# Fitting a nanobody to a helical face of VgrG

The surface covered by this nanobody was formed by two helical stretches of a VgrG protein from Myxococcus hansupus, whose sequence here may represent a single domain. It offered aromatic and small hydrophobic side chains for packing, alongside acidic and amide groups for hydrogen bonding.

Target sequence: MVAKKVPKKREPLIPMALVSKNADERFLGYARIQISSRKCENFLVGLEEIAERSPRKAHREQARYLRARCFEEKLESHRARDEYRIYLQEFPRGKYIKEARAALLP

Starting nanobody (VHH, 118 residues): EVQLVESGGGLVQAGGSLRLSCAASGSISITFASRWYRQAPGKQRELVASISYSGYTKYVDSVKGRFTISRDNAENTLYLQMNSLKPEDTAVYYCWDFRGNSGPSDYWGQGTQVTVSS

Co-folded model of the target and the binder:
Amino acid sequence: MVAKKVPKKREPLIPMALVSKNADERFLGYARIQISSRKCENFLVGLEEIAERSPRKAHREQARYLRARCFEEKLESHRARDEYRIYLQEFPRGKYIKEARAALLP
Amino acid sequence: EVQLVESGGGLVQAGGSLRLSCAASGSISITFASRWYRQAPGKQRELVASISYSGYTKYVDSVKGRFTISRDNAENTLYLQMNSLKPEDTAVYYCWDFRGNSGPSDYWGQGTQVTVSS
Repeated sequence: MVAKKVPKKREPLIPMALVSKNADERFLGYARIQISSRKCENFLVGLEEIAERSPRKAHREQARYLRARCFEEKLESHRARDEYRIYLQEFPRGKYIKEARAALLP
Repeated sequence: EVQLVESGGGLVQAGGSLRLSCAASGSISITFASRWYRQAPGKQRELVASISYSGYTKYVDSVKGRFTISRDNAENTLYLQMNSLKPEDTAVYYCWDFRGNSGPSDYWGQGTQVTVSS
């Protein structure tokens, strides 16, 4: 048995419906279209689900970035900055690193 | 355009059950999120239950263990199974649905009355 670091407390198991690659792509596309409006908040839970559980790195990256952008649009600066920090930790050579770094400047 | 029609409300005695349905009509597309809200007389509308893009469900504490939200994407229908009903559950219940069509939009039903008598 391989020794492992003590994990953080696991969240309760949730019922998961698998969502297809095509459905995720469409969801992300609609989220991008709406990201500059108050309706972006309707995507936040699904964006988190994709960001945390999609097998596709590119989809996880875009979802995390779009969450941050939506919190900026909602003027929720602390939450936006938290999402950008997570983004940079998970995607240090990601497509949106310049945007994430700029958002974290004082 | 999508229209949402609720059904299944009515008068029921405390301890009884009701199943609310919310059928979507019009252009059919992928559902991104769905919710049930309720509004009791003189109170603000409150979220009761939600089901996310991937099917994850959440409930307000007062209905946990008694209410179940579900969504049948093939039938474009959202459900709320309400068991062990209490007089405090008396309200107009509204469905809310967020989906893509020619662009992403949210839609509201007209509401259905649920009345729970002692």

All structures and binding effects described here were predicted by a model, and none is an experimental finding. Residues are numbered sequentially along each chain, without an antibody numbering scheme. A script chose the swaps and made each mutant from the baseline, meaning the best design up to that point.

In the starting model, the binder's CDR1 loop laid Ile30 against target Arg26, and Phe32 against target Phe27, Tyr30 and Phe43. In CDR2, Tyr53 lay by target Ala23, Asp24 and Phe27, while Ser52 and Ser54 hydrogen-bonded to target Glu49. CDR3 reached target Tyr30, Gln34, Lys39, Asn42 and Phe43.

## Ser54Asn and Phe98Leu

Combining Ser54Asn in CDR2 with Phe98Leu in CDR3 gave a mutant that underperformed the starting design in silico. Binder Ser54 had hydrogen-bonded to target Glu49 through both backbone and side chain, and Phe98 had rested against target Asn42 and Phe43. Asparagine lengthened the polar side chain, while leucine removed an aromatic ring. The mutant could not be placed reliably, so neither swap could be singled out, and both were dropped.

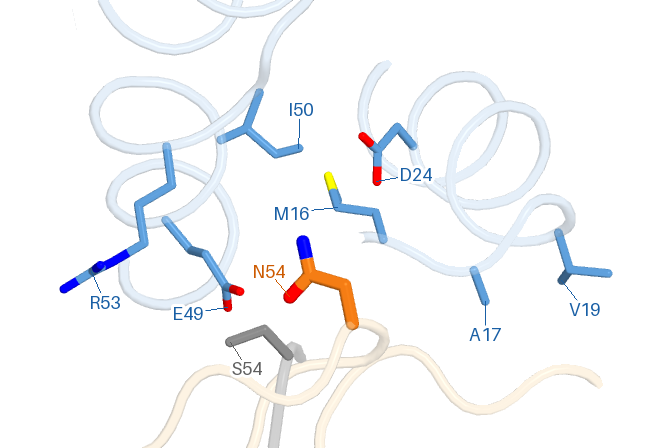
Ser54Asn near target Glu49, Ile50 and Arg53, with the old side chain gray, the new one orange and target residues blue. Only one of the repeated predictions is pictured each time, with dashes for its possible hydrogen bonds; the description keeps to bonds found in a majority of the models.

## Trp96Ser

The CDR3 swap Trp96Ser underperformed the baseline by a wide margin in silico. The binder's tryptophan had leaned on target Asn42, and with serine no dependable binding pose emerged. A small hydroxyl side chain probably could not replace the broad indole surface, which may also have supported the binder's own loop. Trp96 stayed.

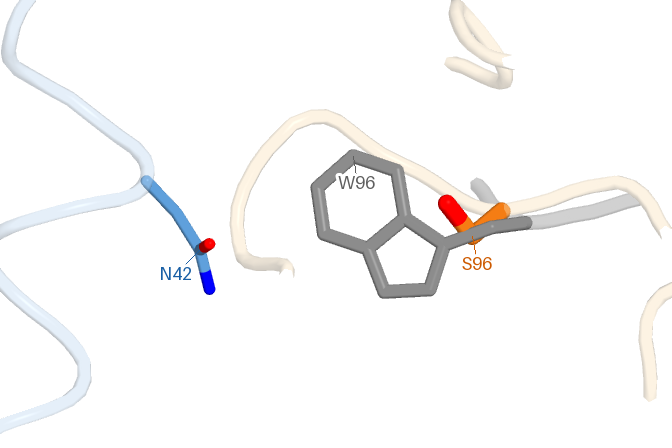
Trp96Ser beside target Asn42.

## Ser54Ile

On its own, Ser54Ile underperformed in silico and was discarded. Isoleucine lacked the hydroxyl that serine had offered to target Glu49, and would have brought a branched hydrocarbon close to that carboxylate. Either the missing bond or the added bulk could have mattered, but the pose was too uncertain to tell.

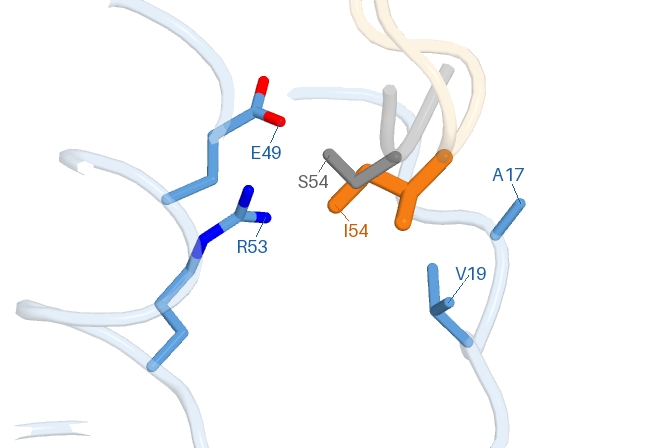
Ser54Ile with target Ala17, Val19, Glu49 and Arg53.

## Phe32Trp

The CDR1 swap Phe32Trp outperformed the starting design in silico and became the baseline. Phenylalanine had touched target Phe27, Tyr30 and Phe43. Tryptophan kept Phe27 and Tyr30, left Phe43 and reached target Ala23 and Arg26, suggesting that its larger ring covered that helix more fully.

The pose also shifted. Binder Arg35 gained a hydrogen bond to the backbone of target Glu41, and binder Tyr56 met target Val45 and hydrogen-bonded to Glu48. In exchange, binder Tyr53 lost its bonds to the backbone of target Ala23 and Asp24 and its contact with Ile50. Some of the benefit may therefore have arisen away from the swap.

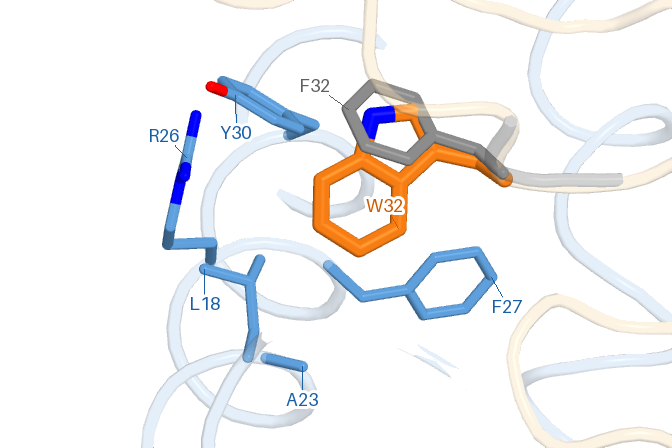
Phe32Trp among target Ala23, Arg26, Phe27 and Tyr30.

## Ser54Ile and Phe98Leu

Together, Ser54Ile and Phe98Leu heavily underperformed the new baseline in silico. They removed the hydroxyl that bonded to target Glu49 and the ring that covered target Asn42 and Phe43, leaving no trustworthy pose. The setback was larger than with Ser54Ile alone, but the baseline had changed in between, so the difference could not be assigned cleanly to leucine.

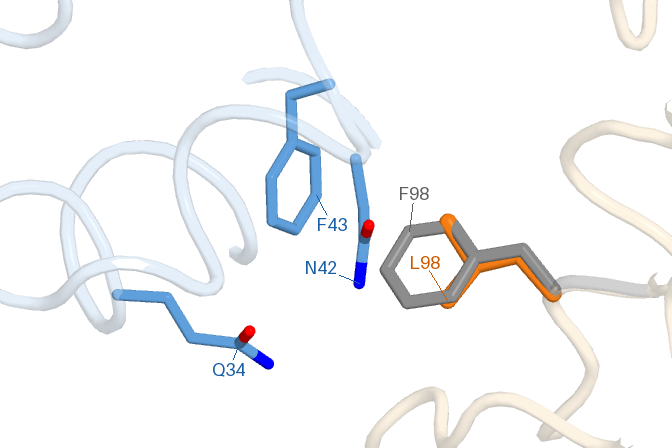
Phe98Leu near target Gln34, Asn42 and Phe43.

## Tyr53Asp

With Tyr53Asp in CDR2, the mutant underperformed severely in silico. Binder Tyr53 had nestled against target Met16, Ala23, Asp24 and Phe27 and hydrogen-bonded to Asp24. The model found no convincing placement for the mutant. Aspartate plausibly sacrificed the ring's packing while bringing a negative charge toward an acidic partner, and tyrosine was retained.

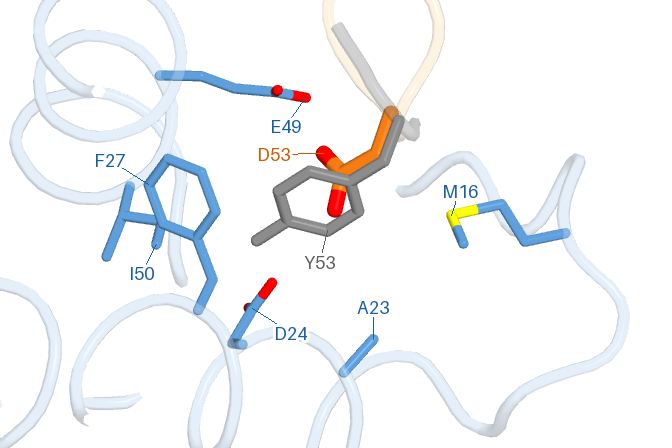
Tyr53Asp with target Met16, Ala23, Asp24 and Phe27.

## Arg35Pro and Phe98Leu

The mutant carrying Arg35Pro in CDR1 and Phe98Leu greatly underperformed in silico and was set aside. Proline could not reproduce the arginine's hydrogen bond to the backbone of target Glu41, and it may have distorted the binder's own backbone. Leucine meanwhile offered less surface to target Asn42 and Phe43. Without a reliable pose, these possible costs could not be separated.

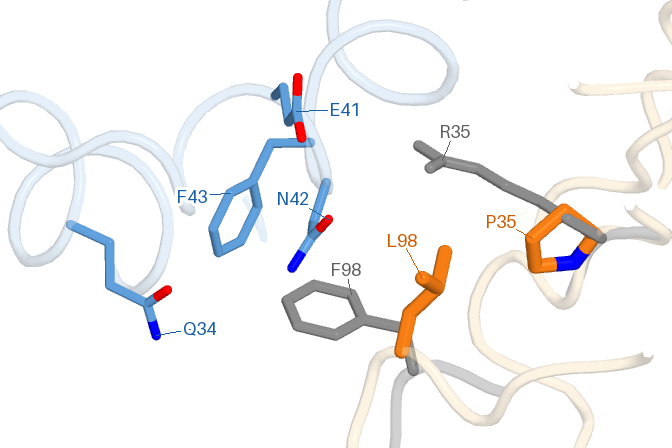
Arg35Pro and Phe98Leu with target Gln34, Glu41, Asn42 and Phe43.

## Ile28Thr and Ala33Ile

A pair of CDR1 swaps, Ile28Thr and Ala33Ile, outperformed the baseline in silico, and both were carried forward. Binder position 28 made no consistent target contact before or after. At position 33, alanine had likewise made none, but isoleucine reached target Phe27 and Val45, spanning hydrophobic side chains from both helices.

The pose moved, and binder Tyr56 lost its hydrogen bond to target Glu48. The new packing seemed the likelier source of the gain, although neither swap was tested alone.

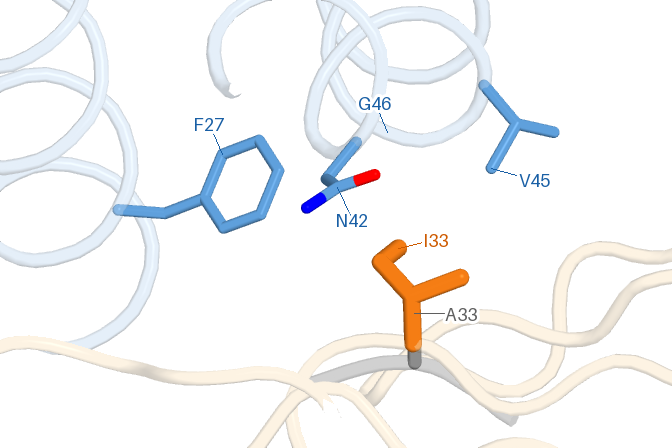
Ala33Ile among target Phe27, Asn42, Val45 and Gly46.

## Ile33Ser and Lys58Asn

Pairing Ile33Ser with the CDR2 swap Lys58Asn made the design underperform sharply in silico. Binder Ile33 had contacted target Phe27 and Val45, while Lys58 had lain along target Val45 and Glu48 and formed a salt bridge with the latter. The shorter, neutral replacements probably gave up both hydrophobic coverage and charge pairing. No settled pose resulted, and the baseline stood.

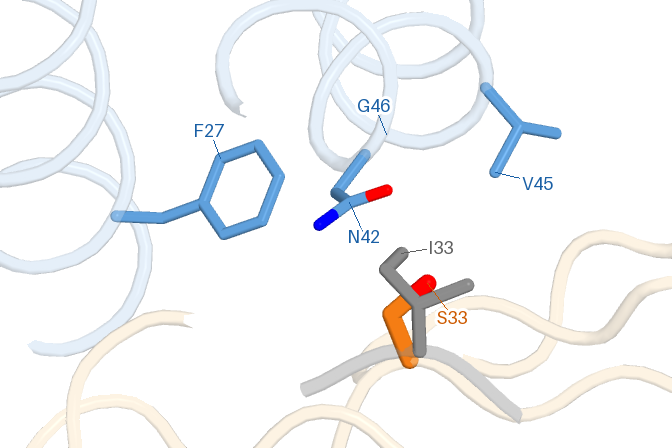
Ile33Ser with target Phe27, Asn42, Val45 and Gly46.

## Lys58Tyr and Phe98Leu

In silico, Lys58Tyr with Phe98Leu underperformed by a large margin. Tyrosine offered packing surface but no positive charge for target Glu48, and leucine again removed the ring beside target Phe43. The binder's placement was uncertain, leaving either loss a possible cause. Neither swap was kept.

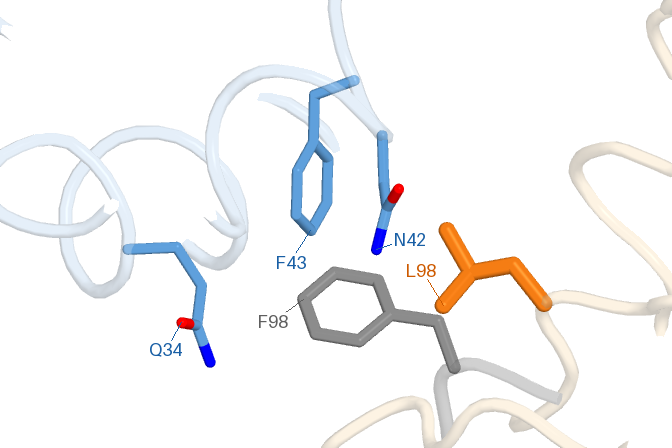
Phe98Leu beside target Gln34, Asn42 and Phe43.

## Ser54Leu

The single swap Ser54Leu strongly underperformed the baseline in silico. It removed the serine hydroxyl that bonded to target Glu49, and the model could no longer position the binder with confidence. Taken with Ser54Ile, this suggested that bulky hydrophobic side chains suited this part of CDR2 poorly.

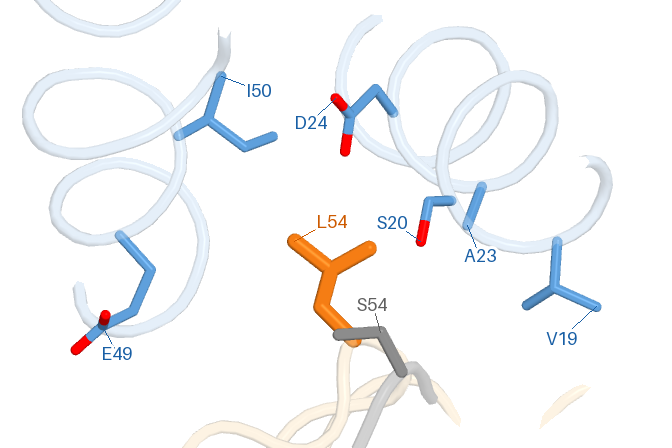
Ser54Leu near target Val19, Asp24, Glu49 and Ile50.

## Trp32Phe and Pro104Leu

Trp32Phe, combined with Pro104Leu in CDR3, underperformed badly in silico and was rejected. Binder Trp32 had covered target Arg26, Phe27 and Tyr30, and Pro104 had sat against target Tyr30 and Phe43. No credible pose emerged. The smaller ring at position 32 undid an earlier gain, while losing proline may have loosened CDR3 over the target's aromatic patch.

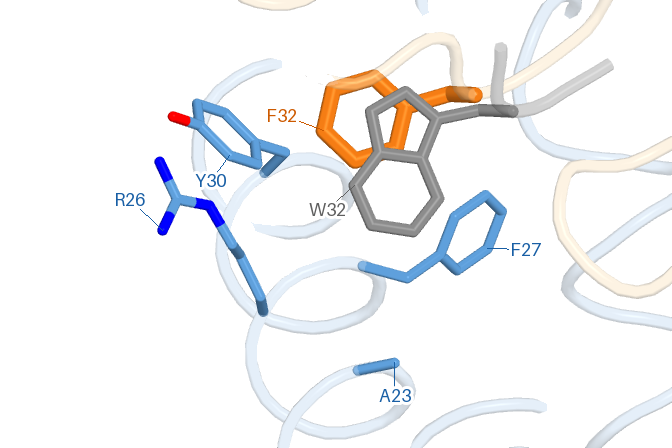
Trp32Phe with target Ala23, Arg26, Phe27 and Tyr30.

## Asn101Asp and Ser102Thr

The adjacent CDR3 swaps Asn101Asp and Ser102Thr underperformed in silico, leaving the baseline unchanged. Binder Asn101 had made backbone hydrogen bonds with target Arg26 and Tyr30, and aspartate preserved only the bond to Arg26. Binder Ser102 had grazed target Tyr30, and threonine merely brushed Tyr30 and Arg26.

As the pose shifted, binder Trp32 traded target Arg26 for Phe43, and binder Tyr53 lost its packing with target Ala23 and its bond to Asp24. Binder Ser50 gained contact with target Val45 and binder Tyr56 bonded to target Glu48, but these gains apparently did not compensate.

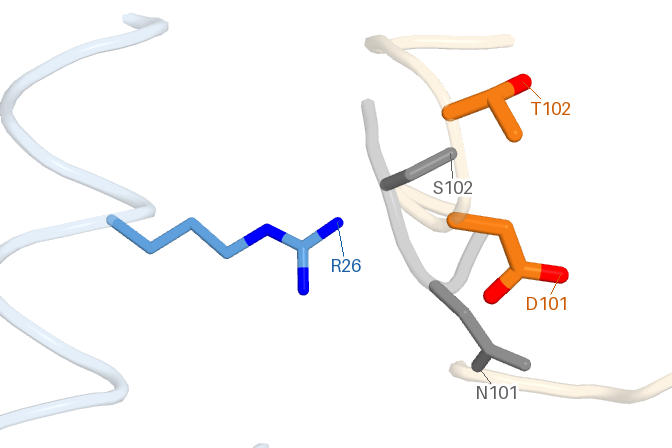
Asn101Asp and Ser102Thr near target Arg26.

## Ser54Gly and Phe98Met

With Ser54Gly and Phe98Met, the mutant outperformed the baseline in silico and replaced it. Glycine gave up the hydrogen bond to target Glu49 and only skimmed that residue. Methionine stayed against target Phe43 but lacked phenylalanine's contact with Asn42. Binder Arg35 now packed against target Asn42 and hydrogen-bonded to it, and binder Ser50 reached target Val45.

The flexible methionine may have made room for Arg35, or glycine may have eased the fit of CDR2. Neither swap was isolated, but the serine's bond was evidently dispensable here, so small size seemed the more consistent requirement at position 54.

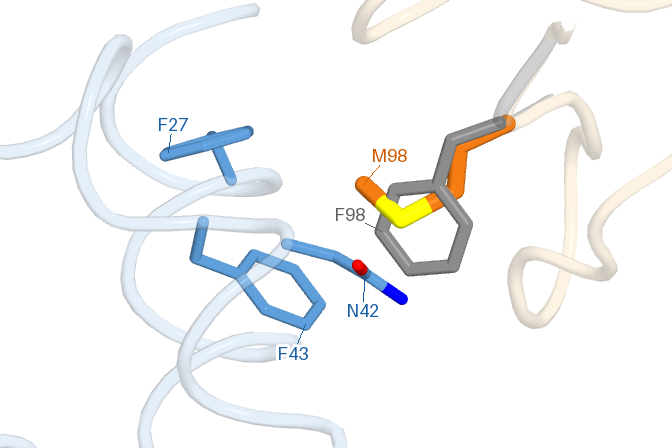
Phe98Met with target Phe27, Asn42 and Phe43.

## Arg35Lys and Gly54Ala

Arg35Lys together with Gly54Ala underperformed the new baseline by a long way in silico. Lysine kept the charge but did not sustain arginine's contacts with target Glu41 and Asn42, perhaps because it lacked the broad, hydrogen-bonding guanidinium group. Alanine lightly touched target Met16 instead of Glu49.

The pose shifted, and binder Met98 gained contact with target Asn42. However, binder Ser50 and Tyr56 came away from target Val45, and Tyr56 lost the bond to target Glu48 that the baseline had recovered. Both swaps were dropped.

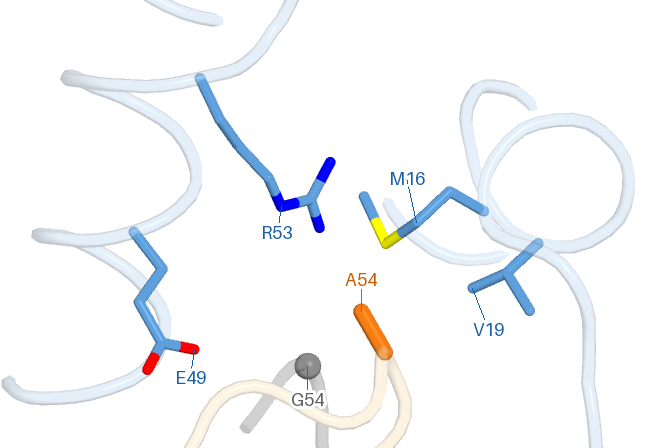
Gly54Ala near target Met16, Val19, Glu49 and Arg53.

## Gly54Arg and Lys58Tyr

The combination of Gly54Arg and Lys58Tyr underperformed heavily in silico and was not kept. Arginine formed a salt bridge with target Asp24 and lay against Glu49, but tyrosine maintained none of lysine's contacts with target Val45 and Glu48. Binder Ile33 and Ser50 also lost target Val45, and binder Arg35 lost its bond to the backbone of target Glu41. The new salt bridge apparently could not offset these losses along the other helix.

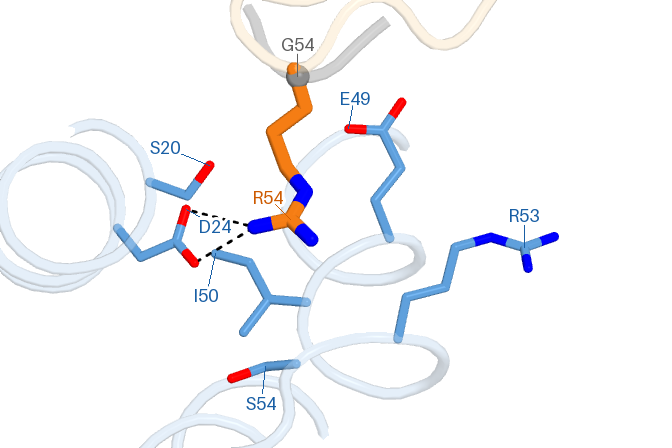
The binder's Gly54Arg swap with target Ser20, Asp24, Glu49 and Arg53.

## Trp32Phe and Met98Phe

Restoring the starting residues through Trp32Phe and Met98Phe produced a mutant that greatly underperformed in silico. Binder Trp32 had spanned target Ala23, Arg26, Phe27 and Tyr30, and Met98 had contacted target Phe43. The mutant had no well-defined pose and was discarded. This agreed with the earlier advantage of tryptophan, without revealing methionine's separate contribution.

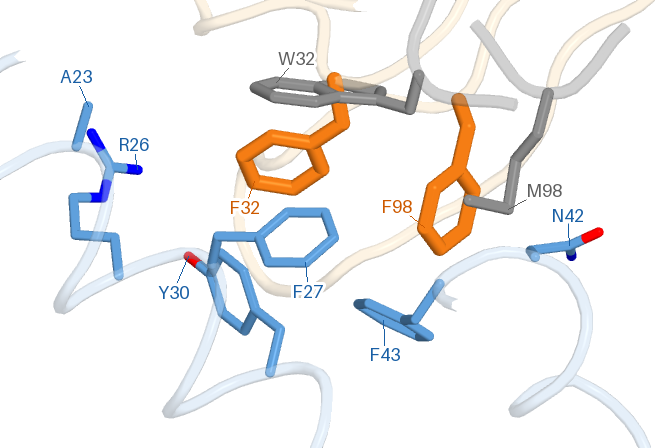
Trp32Phe and Met98Phe with target Arg26, Phe27, Tyr30, Asn42 and Phe43.

## Tyr53Phe

The Tyr53Phe mutant underperformed the baseline severely in silico. Binder Tyr53 had rested on target Ala23 and Phe27 and hydrogen-bonded to Asp24, whereas phenylalanine held no lasting target contact. Because the swap removed only a hydroxyl, that group's bond probably helped hold the ring in place.

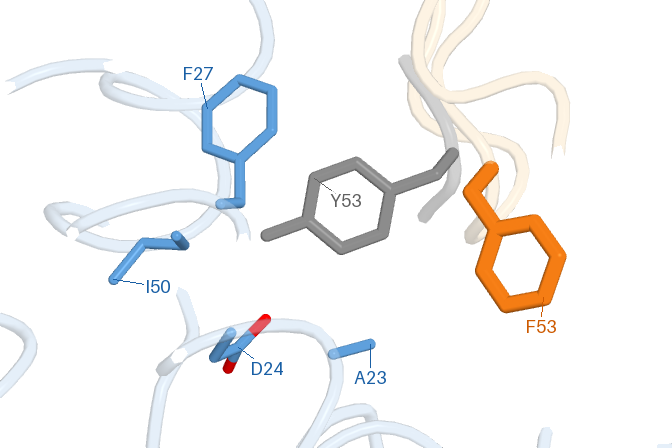
Tyr53Phe with target Ala23, Asp24, Phe27 and Ile50.

## The resulting design

The best design overall carried Ile28Thr, Phe32Trp, Ala33Ile, Ser54Gly and Phe98Met. It far outperformed the starting nanobody in silico, and its interface was predicted with confidence.

Final sequence: EVQLVESGGGLVQAGGSLRLSCAASGSTSITWISRWYRQAPGKQRELVASISYGGYTKYVDSVKGRFTISRDNAENTLYLQMNSLKPEDTAVYYCWDMRGNSGPSDYWGQGTQVTVSS

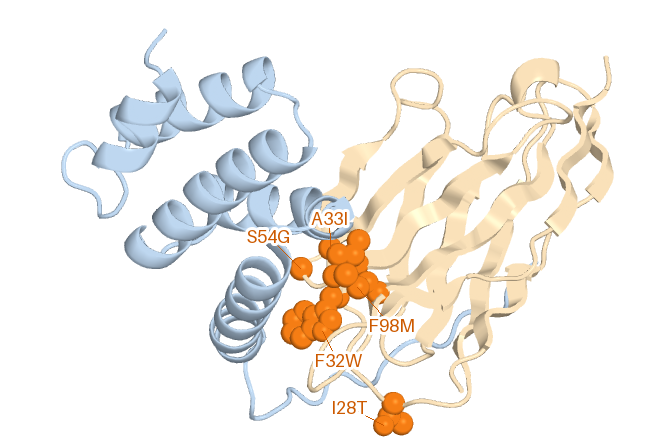
The whole final complex, with the target pale blue, the binder pale orange and side chains that differ from the start as orange spheres.

## What this target wanted from a binder

The predictions favored broad hydrophobic coverage across both helices: tryptophan at binder position 32 over target Phe27 and Tyr30, and isoleucine at 33 between target Phe27 and Val45. Binder Trp96, Met98 and Pro104 extended that coverage over target Asn42, Phe43 and Tyr30, respectively. Among these, only Trp32 and Trp96 were supported by single swaps.

Around that core, the predictions favored specific polar partners, most clearly binder Tyr53 with its hydroxyl at target Asp24. Paired swaps also pointed to binder Arg35 for target Asn42 and the Glu41 backbone, and to binder Lys58 for target Glu48. Binder Ser52 and Tyr56 bonded to target Glu49 and Glu48, respectively, but were never varied.

At binder position 54, the predictions favored glycine or serine and disfavored bulky residues. They also argued against shrinking either interface tryptophan, replacing Tyr53 with aspartate or phenylalanine, or disturbing the packing around target Val45. Leucine at binder position 98 appeared only in underperforming mutants, though always alongside another swap.